Interviewer: What surface does this nanobody cover on its target, a bacterial RelE-family toxin?

The target sequence is: MNFNIRMGIPEMQELWLDLQEKYRSGNIKKKEEQLYKKWGKALKLLSADPGYPSLQTHEIEPLSRRYGMKVWQSYLENKTSGAMRMYWVYGPDQKDITIIGLEPHPEDKKNGAYDRIPLSDL

The starting nanobody is: QLQLVESGGGLVQAGGSLRLSCTASGSAYVMGWFRQGPGKEREFVASIRLGDGSTYYVDSVKGRFTISRDNAKNTLYLQMNSLKSEDTAVYYCAAKSRLLARDFDHWGKGTRVTVSS

Predicted complex (target, then binder):
Amino acid sequence: MNFNIRMGIPEMQELWLDLQEKYRSGNIKKKEEQLYKKWGKALKLLSADPGYPSLQTHEIEPLSRRYGMKVWQSYLENKTSGAMRMYWVYGPDQKDITIIGLEPHPEDKKNGAYDRIPLSDL
Amino acid sequence: QLQLVESGGGLVQAGGSLRLSCTASGSAYVMGWFRQGPGKEREFVASIRLGDGSTYYVDSVKGRFTISRDNAKNTLYLQMNSLKSEDTAVYYCAAKSRLLARDFDHWGKGTRVTVSS
């Protein structure tokens, strides 16, 4: 049984759809294709099993306290100091996972404390 | 438009219990309690997600405090047991009008809890 993955902010939804269209049409730059493949693989793994070992899923307590619900982090790639991470929550429905952030953001070079992560305001 | 009114604060001896209430005038996705002790910043205490009833607590209150909701009365509760002097604070009811909002966006005026030795 798979989780349904939702993009929790308009900017992430637009980014994901843009990458998908570029890939489908063959009009995708090398760095965009790398992101699409890494993120797509991670989303597939997350949908199938949030506990899958390579995701190294764990709770981010400062974000959980801010959101008033458990906020999880999963990696898009092997854990390194620069590895991209996605932040997510369960819900709104029983089999949903909603992505609420991506760090570092593809267009944002500045990477700070969890309080400064551009998160969904849906 | 959403208004939150707390009640139930007071003076209680250490080791005692107290139940706070918060009546809401409308709907929310997440409701919770924050507190601000003397000379301290406001801090998160506990929350409940109204769609599925799941709860989240800061470590310092786990096992002592219980958050709950009476949907029929549109009322949020915080049962506080085994109270300690460090629990002395003004307790605020808060709500999120959007599930995925980063911050709680509706706040009550607060109710004072004093824990004496």

Designer: It covers an arginine-bearing helix, the loop after it, and nearby strands and loops. Every structure and binding effect here is a model's prediction, with nothing measured at the bench. Numbering runs sequentially along each chain, without an antibody scheme.

Interviewer: The opening round is R102T. What happens?

Designer: Binder R102 lies against target R66 and Y67, putting two positive charges close together. Threonine is predicted to diminish binding sharply, and no reliable pose emerges. Removing the charge is apparently not enough.

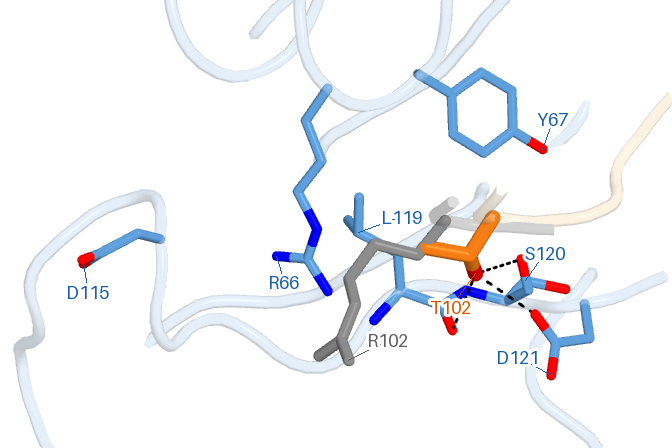
R102T near target R66, Y67 and L119, with the old side chain gray, the new one orange and target residues blue. Dashes in these pictures mark polar contacts in a single prediction; only those that persist from model to model count as bonds in the text.

Interviewer: And G51A?

Designer: Binder G51 has no stable contact with the target. Predicted affinity is lower and the pose uncertain, which the contacts don't explain. The starting design remains the incumbent, our best so far.

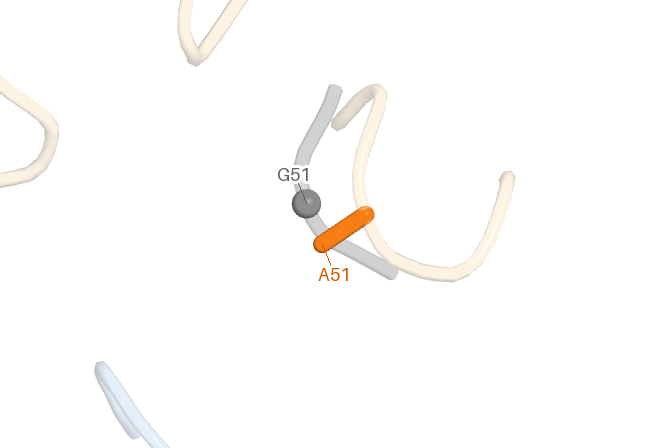
G51A, with no target residue near enough to draw.

Interviewer: What about R49N?

Designer: Binder R49 hydrogen-bonds to the backbone of target Y90. Predicted binding is improved, so this becomes the incumbent. Asparagine keeps that bond, while binder Y29, V30 and D52 gain contacts with target P92, M69 and Y90, respectively. Binder F44 and S47 lose some packing, and Y56 its bond to target E59. The shorter side chain may let the binder settle differently.

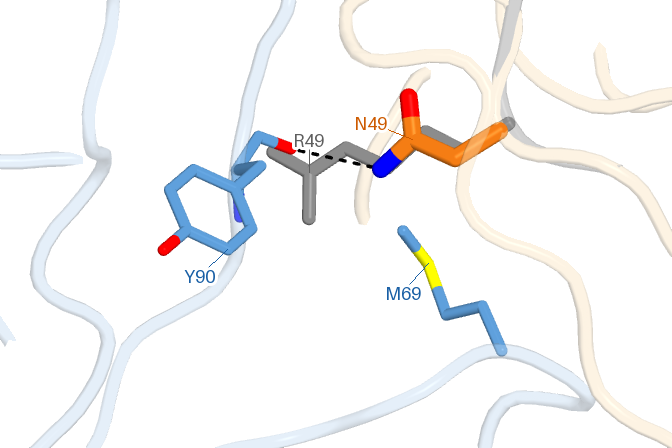
R49N beside target M69 and Y90.

Interviewer: With N49 carried forward, how does Y56N fare?

Designer: Binder Y56 now rests against target E61, S64, R65, G68, M69 and K70, hydrogen-bonding to E61 and the R65 backbone. Predicted affinity is far lower than the incumbent's. No dependable pose results, and asparagine is probably too small to span that patch.

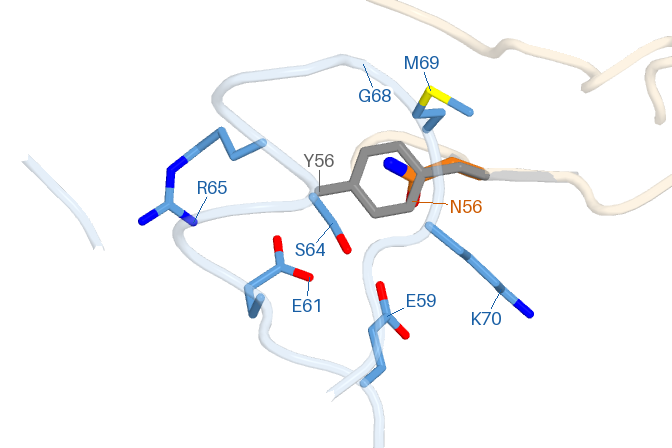
Y56N among target E61, S64, R65 and K70.

Interviewer: What does S54T do?

Designer: Binder S54 makes no lasting target contact. The mutation is predicted to diminish binding greatly, leaving the placement unclear. The contacts offer no reason.

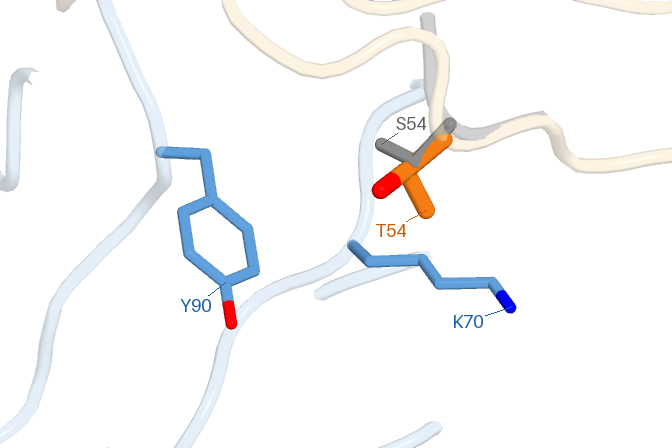
S54T near target K70 and Y90.

Interviewer: And D52S?

Designer: Binder D52 leans on target Y90. Predicted binding is much reduced. Serine still touches Y90, so the loss goes unexplained.

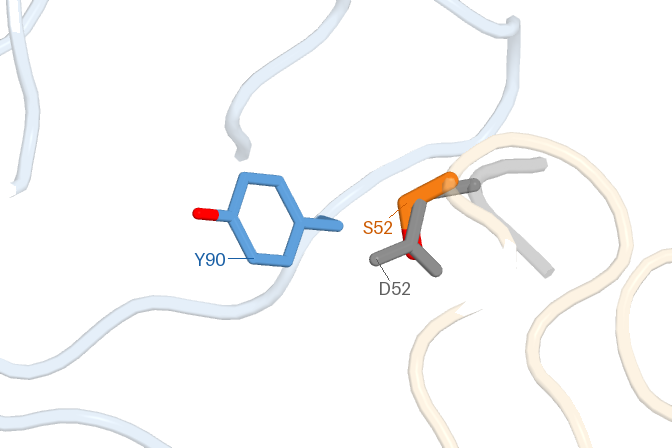
D52S beside target Y90.

Interviewer: How about A101W?

Designer: Binder A101 only grazes target Y67 and L119. The variant is far inferior by the score and has no trustworthy pose. Perhaps tryptophan lacks room there.

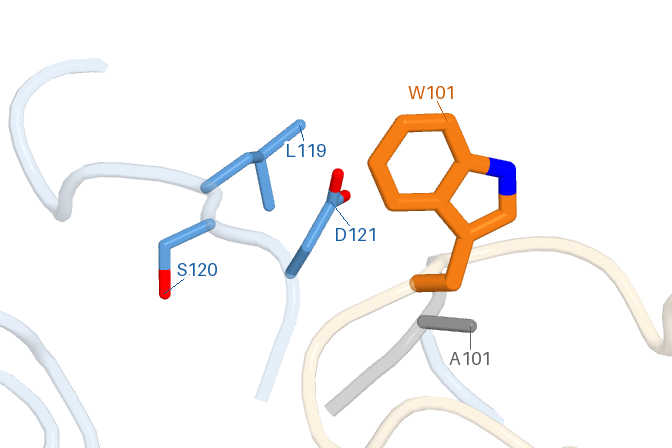
A101W near target L119, S120 and D121.

Interviewer: What if Y56K and R102E come together?

Designer: Binder Y56 covers the target's helix and adjoining loop, while R102 touches target R66 and L119. Predicted affinity is much lower, with the pose unresolved. Glutamate might seem suited to R66, but the pair hides its individual effect.

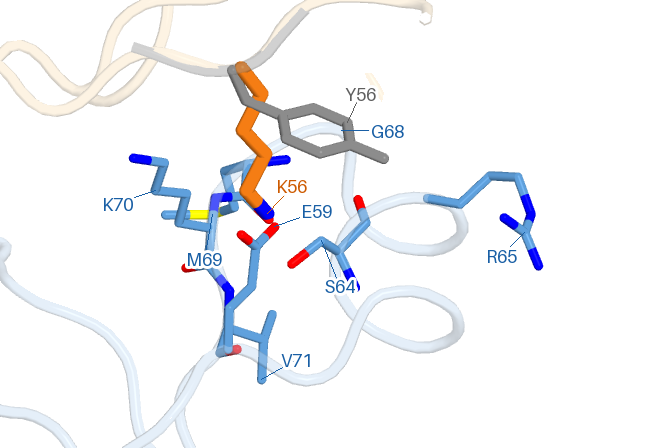
Y56K near target E59, S64, R65 and K70.

Interviewer: And V30W with R98F?

Designer: Binder V30 meets target M69, and R98 meets target D121 and L122. Together the mutations are predicted to diminish binding severely. Without a firm pose, crowding and the loss of a positive charge near D121 are only guesses.

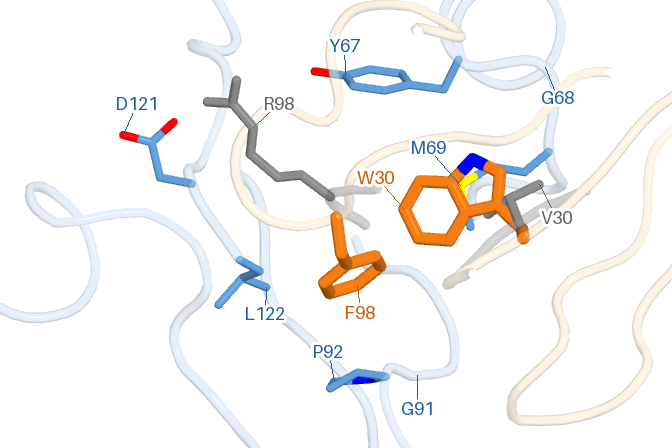
V30W and R98F with target M69, P92, D121 and L122.

Interviewer: What about V30Q alone?

Designer: This replaces the valine touching target M69. Predicted binding is greatly reduced, and the binder finds no clear position. Methionine may prefer a small, nonpolar neighbor.

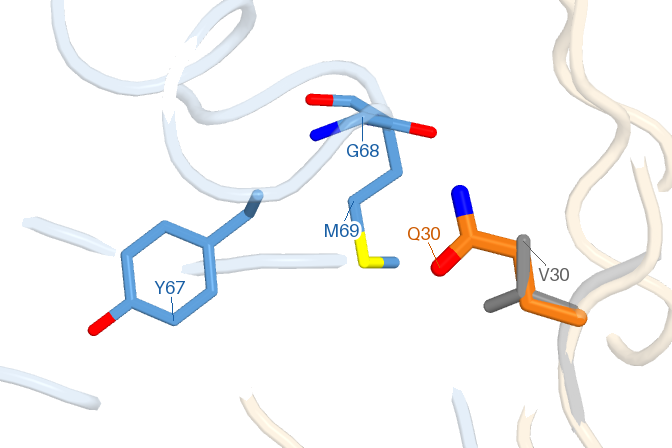
V30Q beside target Y67, G68 and M69.

Interviewer: How do R98G and L100I fare?

Designer: Binder R98 lies along the target's tail, and L100 against target G8, I100 and S120. By the score, the pair is far inferior, with no convincing pose. Glycine's flexibility or isoleucine's branching could disturb this binder loop.

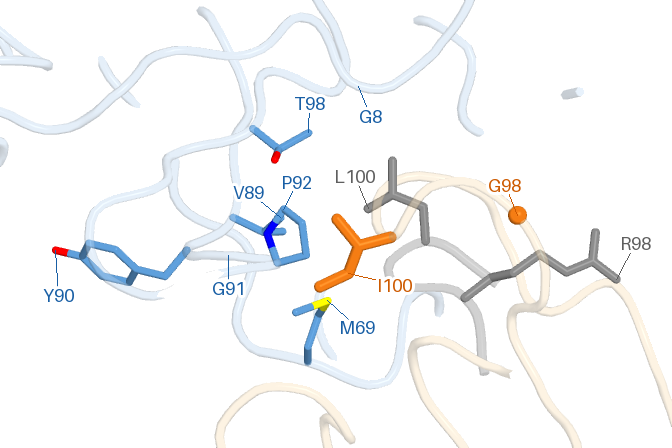
R98G and L100I with target G8, M69, P92 and T98.

Interviewer: And Y56K by itself?

Designer: It removes the tyrosine bonded to target E61 and R65. Predicted affinity is far lower, again without a settled pose. Lysine is thus damaging even without R102E, probably because it cannot replace the ring's packing.

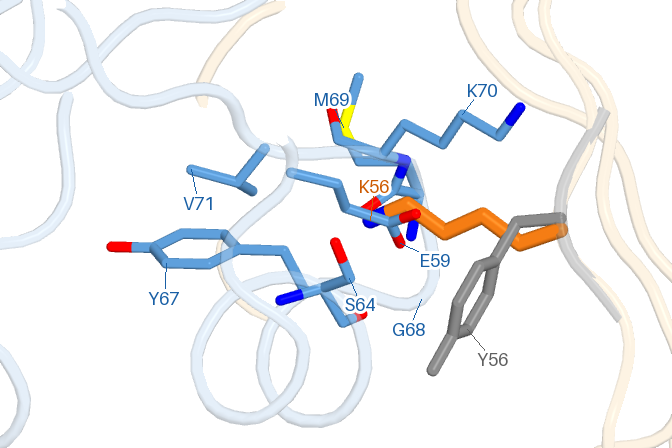
Y56K near target S64, G68, M69 and K70.

Interviewer: What does Y56R give?

Designer: The same binder tyrosine, lying against the target's helix, is replaced, and predicted binding is steeply reduced. The placement is doubtful. Even arginine's flat, hydrogen-bonding tip seems no substitute for the ring.

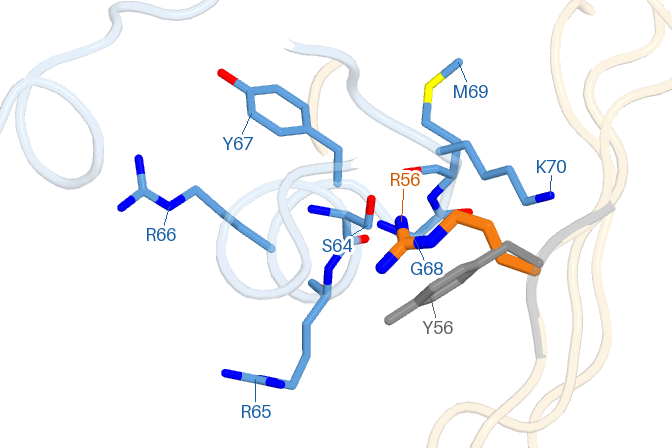
Y56R near target S64, R65 and K70.

Interviewer: And L100F with R102I?

Designer: Binder L100 touches target G8, I100 and S120, and R102 touches target R66 and L119. This round is predicted to diminish binding heavily and yields no reliable pose. Phenylalanine might be too bulky, but neither mutation is isolated.

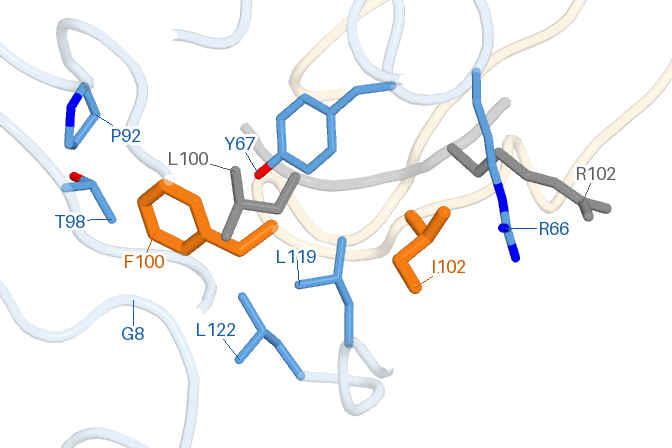
L100F and R102I with target G8, R66, Y67 and L119.

Interviewer: What about D52R with Y56R?

Designer: Binder D52 contacts target Y90, and Y56 the patch around target R65. Predicted affinity is lower. The binder adopts a different pose, with R52 forming salt bridges to target E14 and D18, and R56 near the like-charged target R24. The two acidic residues may draw it away from its earlier position.

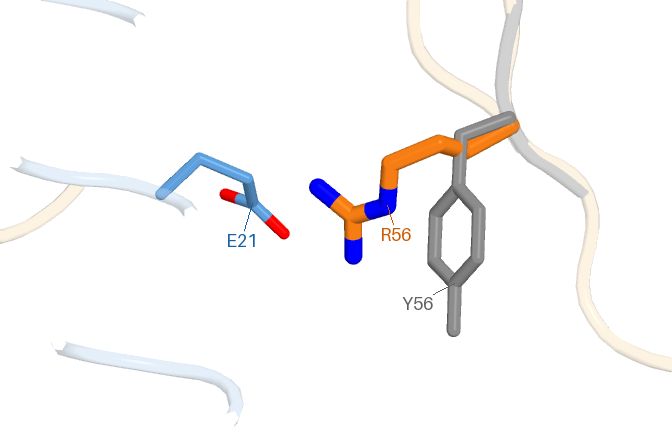
Y56R with target E21.

Interviewer: How does N49L do?

Designer: Binder N49 bonds to the backbone of target Y90. Leucine is far inferior by the score, and its pose is uncertain. Unlike arginine and asparagine, its side chain cannot hydrogen-bond, which likely matters.

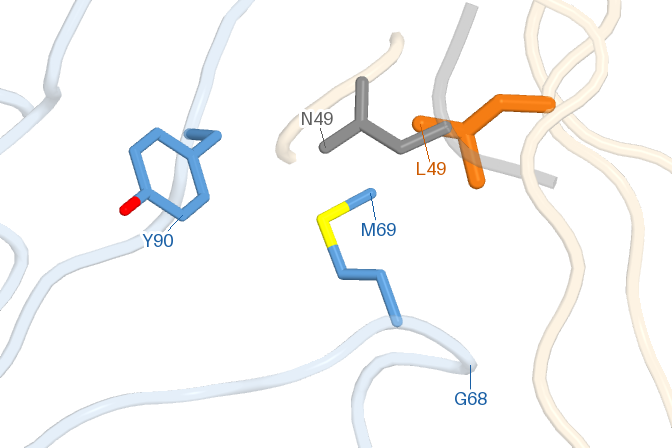
N49L near target G68, M69 and Y90.

Interviewer: And Y56F with S97D?

Designer: Binder Y56 bonds to target E61 and R65, while S97 has no consistent contact. Predicted binding is reduced. Phenylalanine still meets target S64, R65, M69 and K70 but loses the hydrogen bonds, and D97 finds no steady partner. Target E61 gains a salt bridge with binder K62 and a like-charged neighbor in binder D59. The missing hydroxyl is a plausible cause, though S97D may contribute.

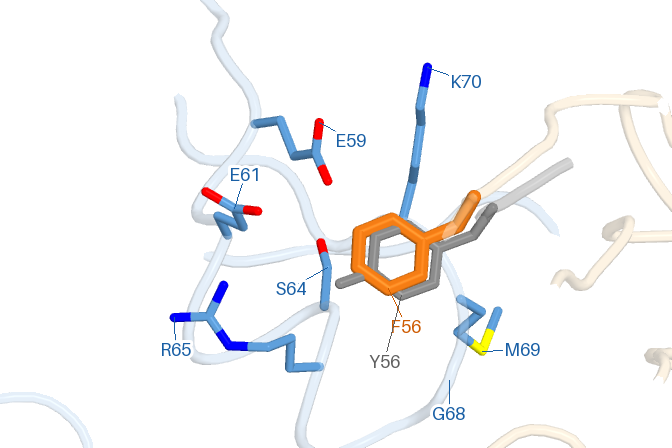
Y56F among target E61, S64, R65, M69 and K70.

Interviewer: How do K96D and R102Y do together?

Designer: Binder K96 hydrogen-bonds to the backbone of target Y67, and binder R102 sits against target R66 and L119. Predicted affinity is far lower, and the binder cannot be placed with confidence. Aspartate probably cannot supply the bond that lysine made, but the effects of the two mutations can't be separated.

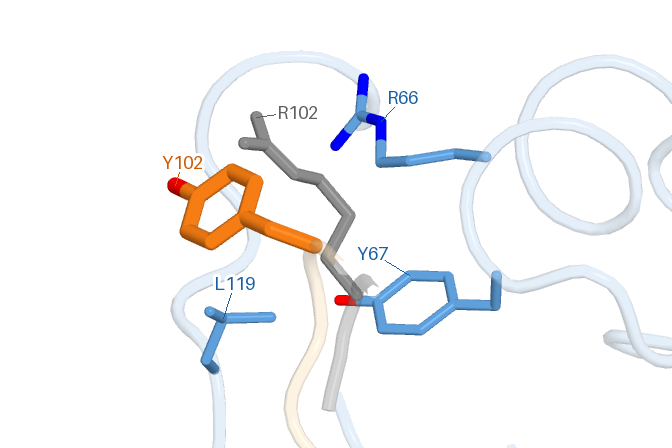
R102Y beside target R66, Y67 and L119.

Interviewer: What about G51A with R102I?

Designer: In the incumbent, G51 just brushes target P92, D93 and Q94, and R102 rests on target R66 and L119. The pair is predicted to boost binding greatly and becomes the incumbent. A51 reaches target Y90, I102 fits against target R66, Y67 and L119, and binder L99 gains contact with target M69.

Isoleucine plausibly supplies nonpolar packing without repelling R66, while alanine adds a methyl group against Y90. Neither gets sole credit. G51A lost while R49 was present, and R102I lost alongside L100F, so context seems to matter.

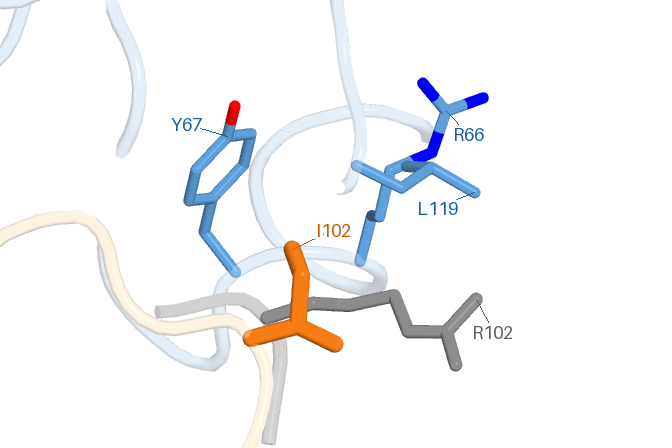
R102I beside target R66, Y67 and L119.

Interviewer: Which design is best overall?

Designer: The one carrying R49N, G51A and R102I. Its predicted affinity is far higher than the starting design's, and its interface is modelled with confidence.

Its sequence is: QLQLVESGGGLVQAGGSLRLSCTASGSAYVMGWFRQGPGKEREFVASINLADGSTYYVDSVKGRFTISRDNAKNTLYLQMNSLKSEDTAVYYCAAKSRLLAIDFDHWGKGTRVTVSS

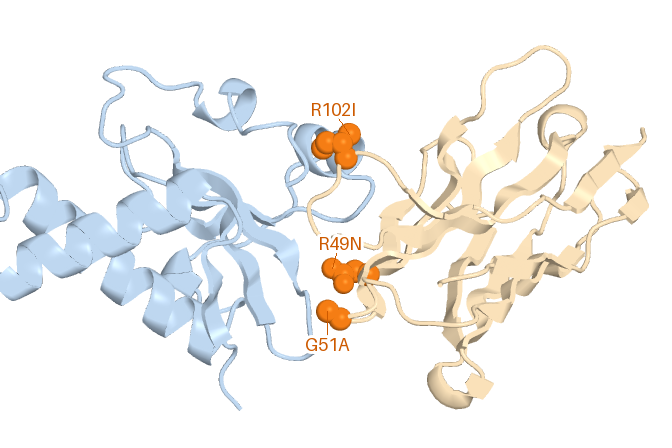
The final complex, with the target pale blue, the binder pale orange and side chains that differ from the start as orange spheres.

Interviewer: So what does this target want from a binder?

Designer: The predictions favor tyrosine at binder position 56, packing across the target's helix and loop and bonding to E61 and R65. They favor polar side chains that reach the target's backbone: binder N49 to Y90, S47 to G68 and K96 to Y67. Binder R98 supplies a positive partner for target D121.

Around these, they favor modest nonpolar side chains: binder V30 and L99 on target M69, L100 on target G8 and I100, and the combination of A51 on target Y90 with I102 on target R66, Y67 and L119. They disfavor replacing binder Y56, losing the hydrogen bond at 49, or putting glutamine at 30 or tryptophan at 101. Even mild changes to binder D52 and S54 are predicted to be costly.